The target is a bacteriophage CI repressor helix-turn-helix domain-containing protein from Parapedobacter.

Target sequence: MQNDKGVEINQRFFYALDKLVSEGSLKSARAFCMENDYLVTNLSRLRKEPSREFPLHLLEALVKDYGVSGDWLLTGKGHIIKKSLYM

Starting nanobody, numbered sequentially like the target: QVQLQESGGGLVQAGGSLRLSCAASGRTLSSYNFGWFRQAPGTEREFVAAIIWKSGLTYYADSVKGRFTISIDKAKNTVYLQMNSLKPEDTAVYYCAAARGYLDPGGDVYWGQGTQVTVSS

All structures and binding outcomes here are predictions from computer models, not measurements.

Q: The binder's Y102, in CDR3, packs against target L85 and M87. With Y102R, would the complex be more or less stable than with the starting design, our first reference?

A: Far less stable, by prediction. No reliable binding pose emerges. Arginine may bring an unwelcome positive charge near target K82.

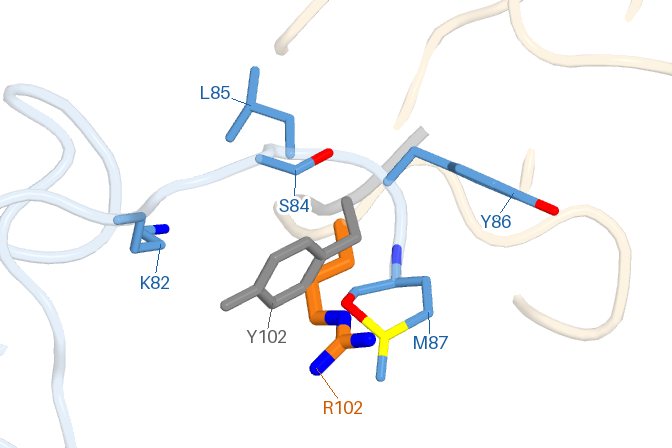
Y102R near target K82, L85 and M87, with the old side chain gray, the new one orange and target residues blue. Here and below, any dashes link polar atoms that lie close in one sampled model; the text counts only contacts that most of the models share.

Q: In the binder, CDR2's L57 grazes target Y66, G67 and I81, while CDR3's R100 sits near the like-charged target K64. Does the L57F, R100P variant retain less affinity than the reference?

A: Yes, far less is predicted, and the model cannot place the binder confidently. Proline may distort the loop, or phenylalanine may fit poorly.

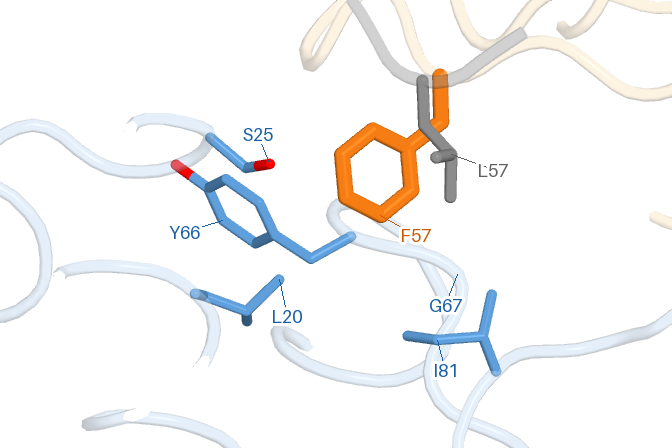
L57F beside target Y66, G67 and I81.

Q: The binder's I52, in CDR2, packs against target D65 and L85, and L57 makes only glancing contact. Is binding gained or reduced with I52V and L57V?

A: Predicted binding is greatly reduced, again without a dependable pose. Both edits shorten a hydrophobic side chain, so either could leave a gap.

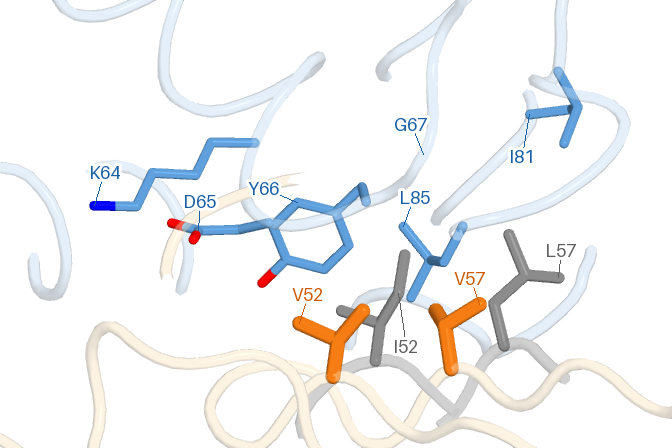
I52V and L57V near target D65, Y66, I81 and L85.

Q: The binder's R100 lies near target K64, and its L103, also in CDR3, shares a backbone hydrogen bond with target L85. Do R100N and L103F weaken or strengthen binding?

A: They strengthen it in the model, giving a new reference. N100 just brushes K64, while F103 keeps the backbone bond and adds packing against target L85 and Y86. Relieved repulsion, a larger nonpolar surface, or both could account for the gain.

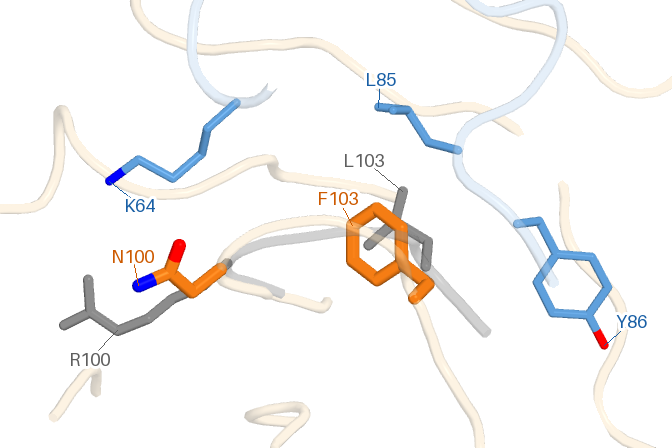
R100N and L103F with target K64, L85 and Y86.

Q: In CDR2, the binder's S55 hydrogen-bonds to the backbone of target D65 and packs against Y66, while L57 hardly reaches the target. If S55A and L57R went in, would the complex be more or less stable?

A: More stable, as computed, and both edits carry forward. A55 gives up the hydrogen bond but stays against Y66, which the binder's K54 now touches too. R57 forms a salt bridge with target E23, hydrogen-bonds to the Y66 backbone and packs against I81. Arginine's reach and charge plausibly help, though this pair cannot separate the two effects.

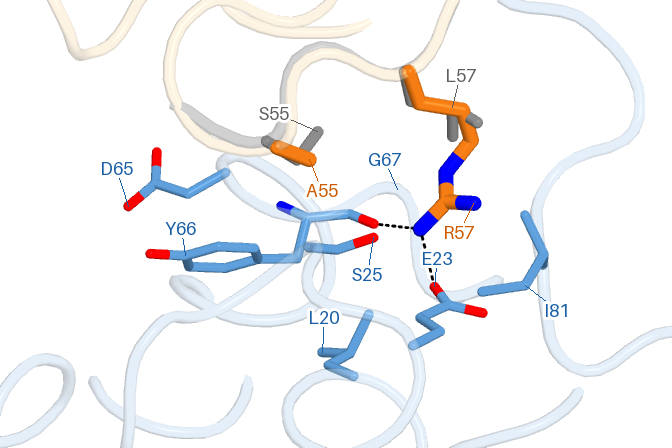
S55A and L57R with target E23, D65, Y66 and I81.

Q: The binder's I52 now packs only against target L85. Does the I52L variant retain less affinity than the reference?

A: No, it is predicted to hold more and becomes the reference. L52 touches both target Y66 and L85. The binder's N33 and A50 lose their packing on L85, but N33 gains a hydrogen bond to the target's K64 backbone. Leucine has the same size as isoleucine but branches farther out, which seems to suit this space.

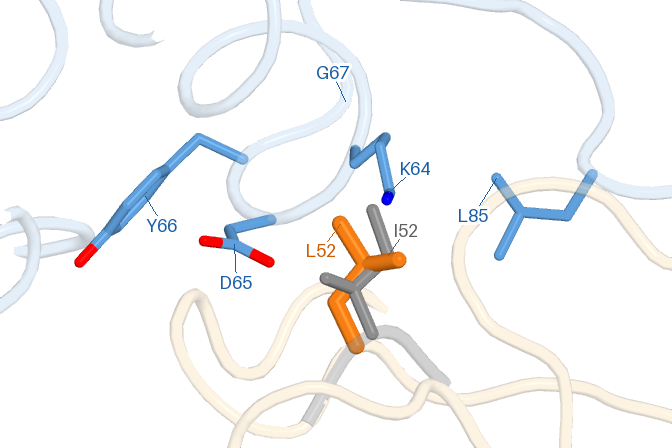
I52L near target K64, Y66 and L85.

Q: The binder's L52 rests against target Y66 and L85. Is binding gained or reduced with L52R?

A: Sharply reduced in the prediction, with no convincing pose. A long, charged side chain is probably hard to accommodate between these largely nonpolar neighbours.

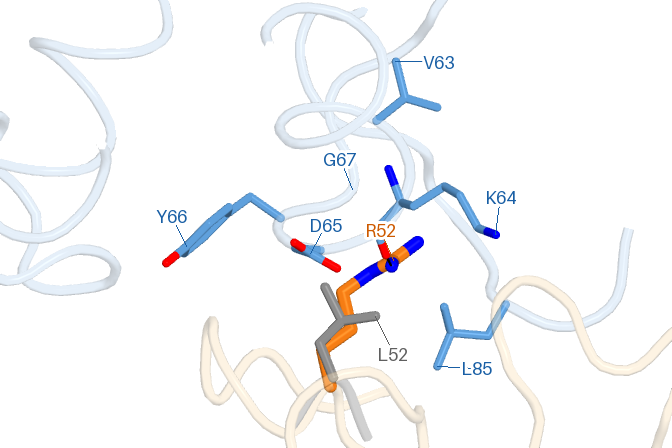
L52R near target Y66 and L85.

Q: In CDR3, the binder's G101 skims target K64, while F103 bonds to the backbone of target L85 and packs against L85 and Y86. Do G101H and F103W weaken or strengthen binding?

A: They weaken modelled binding, so the reference stays. H101 still only skims K64, and W103 keeps the packing but loses the backbone bond. The binder also loses L52's contact with L85 and the hydrogen bonds from Y59 to target K82 and from N100 to K64. The added bulk may shift the binder.

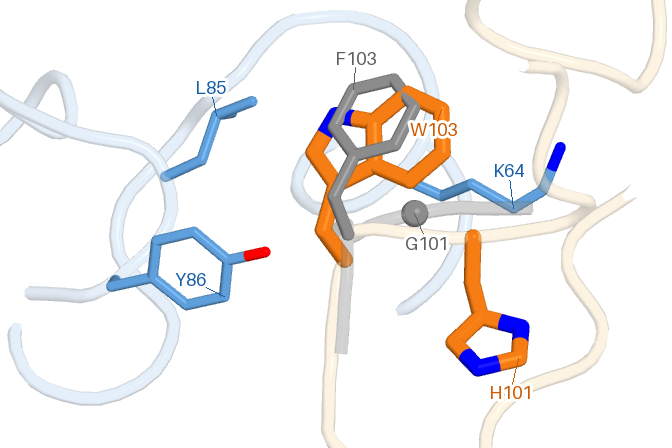
G101H and F103W with target K64, L85 and Y86.

Q: In the reference, CDR2's K54 forms salt bridges with target E35 and D65 and packs against Y66. With K54S, would the complex be more or less stable?

A: Much less stable, by prediction, and no trustworthy pose remains. Serine is short and neutral, so it presumably cannot replace lysine at this acidic patch.

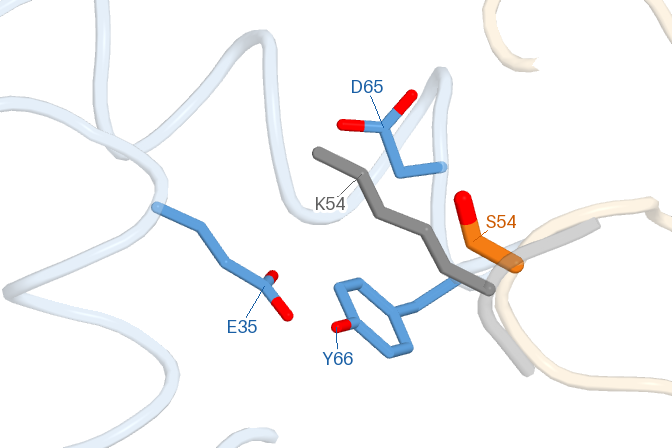
K54S beside target E35, D65 and Y66.

Q: The binder's G101 has only slight contact with target K64. Does the G101T variant retain less affinity than the reference?

A: Yes, it is expected to retain less. T101 brushes target K64, K82 and L85, but the binder's N100 loses its hydrogen bond to K64. That bond also vanished in the candidate containing H101, suggesting that the loop benefits from glycine's flexibility or small size.

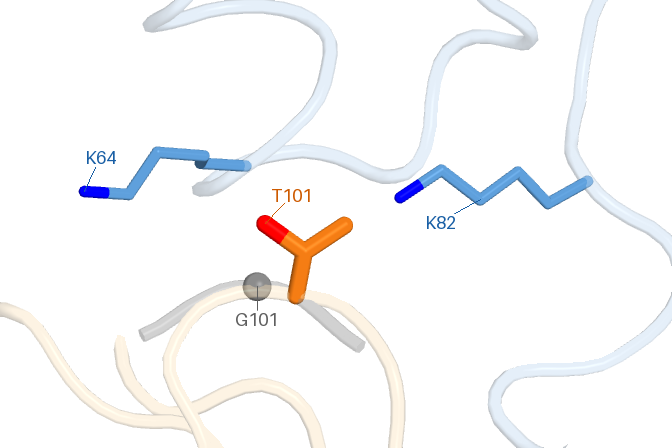
G101T near target K64 and K82.

Q: The binder's L52 spans target Y66 and L85. Is binding gained or reduced with L52N?

A: Computed binding is greatly reduced, and the pose becomes uncertain. Asparagine is close to leucine in size but polar, so this site probably needs hydrophobic character as well as shape.

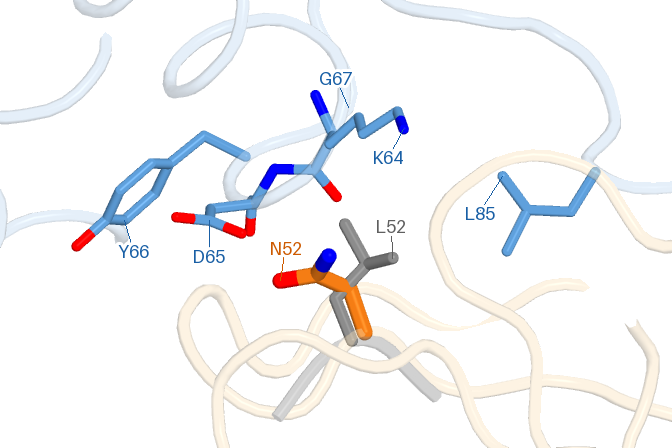
L52N near target Y66 and L85.

Q: The binder's R57 pairs with target E23, bonds to the Y66 backbone and packs against I81. Does R57E weaken or strengthen binding?

A: It weakens predicted binding severely. E57 makes no lasting contact, the binder's K54 loses target E35, and its Y59 loses the bond to target K82. Reversing the charge likely turns attraction to E23 into repulsion.

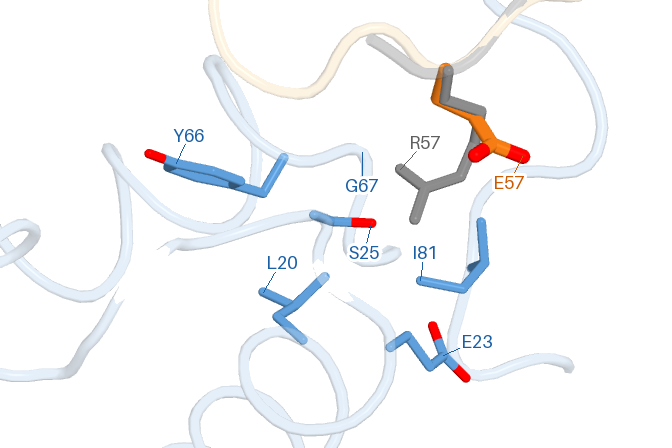
R57E near target E23, Y66 and I81.

Q: The binder's L52 touches target Y66 and L85, and its Y102 now packs against target K82, L85 and M87. If L52F and Y102R went in, would the complex be more or less stable?

A: Far less stable in the model. F52 touches target D65, Y66 and G67 but no longer L85, R102 sits near the like-charged K82, and the binder's F103 loses its backbone bond. Y102R alone was damaging earlier, so the phenylalanine's share is unclear.

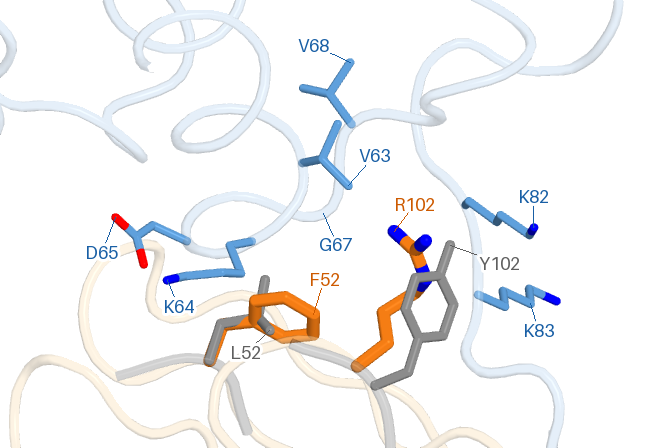
L52F and Y102R near target D65, G67 and K82.

Q: The binder's N100 hydrogen-bonds to target K64 and packs against it. Does the N100L variant retain less affinity than the reference?

A: Yes, less is predicted. L100 finds no consistent contact. Leucine's side chain cannot accept a hydrogen bond from lysine, which probably explains the drop.

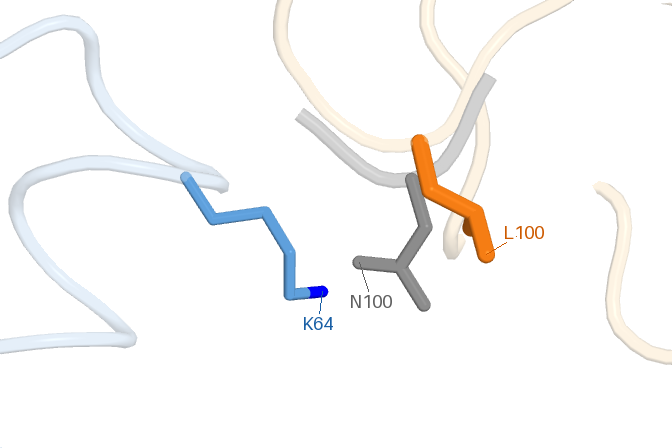
N100L beside target K64.

Q: The binder's N33, in CDR1, bonds to the backbone of target K64, while F103 bonds to target L85 and packs against L85 and Y86. Is binding gained or reduced with N33W and F103W?

A: Heavily reduced, by prediction, with no credible pose. Two tryptophans may crowd the interface, but neither is tried alone.

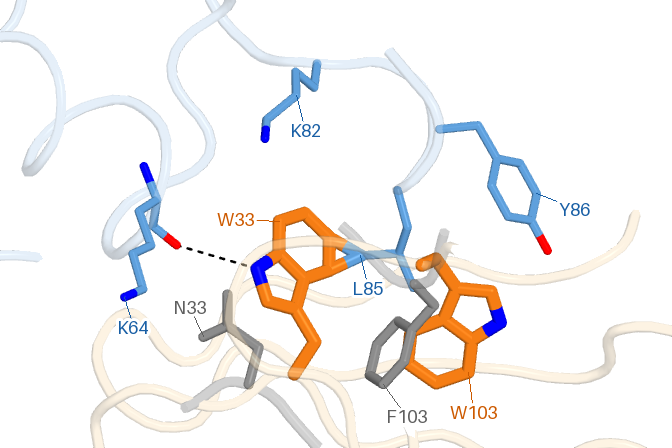
N33W and F103W near target K64, L85 and Y86.

Q: The binder's Y102 packs against target K82, L85 and M87. Does Y102D weaken or strengthen binding?

A: It strengthens predicted binding and is kept. D102 gives up M87, still packs against K82 and L85, and forms a salt bridge with K82. Given arginine's poor showing here, complementary charge seems to matter more than the aromatic ring.

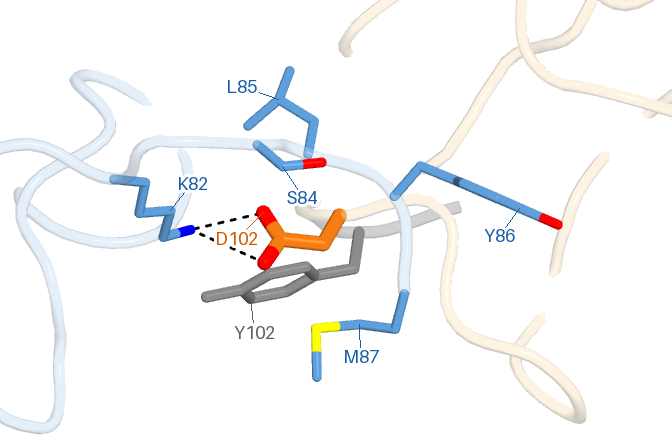
Y102D with target K82, L85 and M87.

That candidate is the best overall. It carries I52L, S55A, L57R, R100N, Y102D and L103F, and is predicted to bind far better than the starting design, with a confidently modelled interface.

Final sequence: QVQLQESGGGLVQAGGSLRLSCAASGRTLSSYNFGWFRQAPGTEREFVAAILWKAGRTYYADSVKGRFTISIDKAKNTVYLQMNSLKPEDTAVYYCAAANGDFDPGGDVYWGQGTQVTVSS

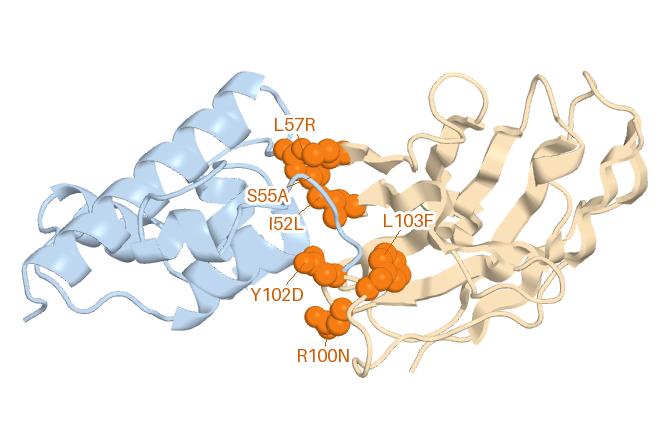
The final complex, with the target pale blue, the binder pale orange and the changed side chains as orange spheres.

Against this target, the predictions favor matched charges: on the binder, K54 by target D65 and E35, R57 by target E23, and D102 by target K82. Target K64 suits neutral, polar partners, with binder N100 bonding to its side chain and N33 to its backbone.

They also favor leucine at binder position 52, between target Y66 and L85, with the small A55 against Y66. The target's K82 to Y86 stretch is held by binder Y59, by the backbone bond from F103 to L85, and by framework residues F37 and F47 against Y86.

In the binder, the predictions argue against polar or charged residues at 52, serine at 54, a negative charge at 57, leucine at 100, a positive charge at 102, and replacing G101. Tryptophan at 33 or 103 also looks unpromising, though that evidence comes only from paired edits.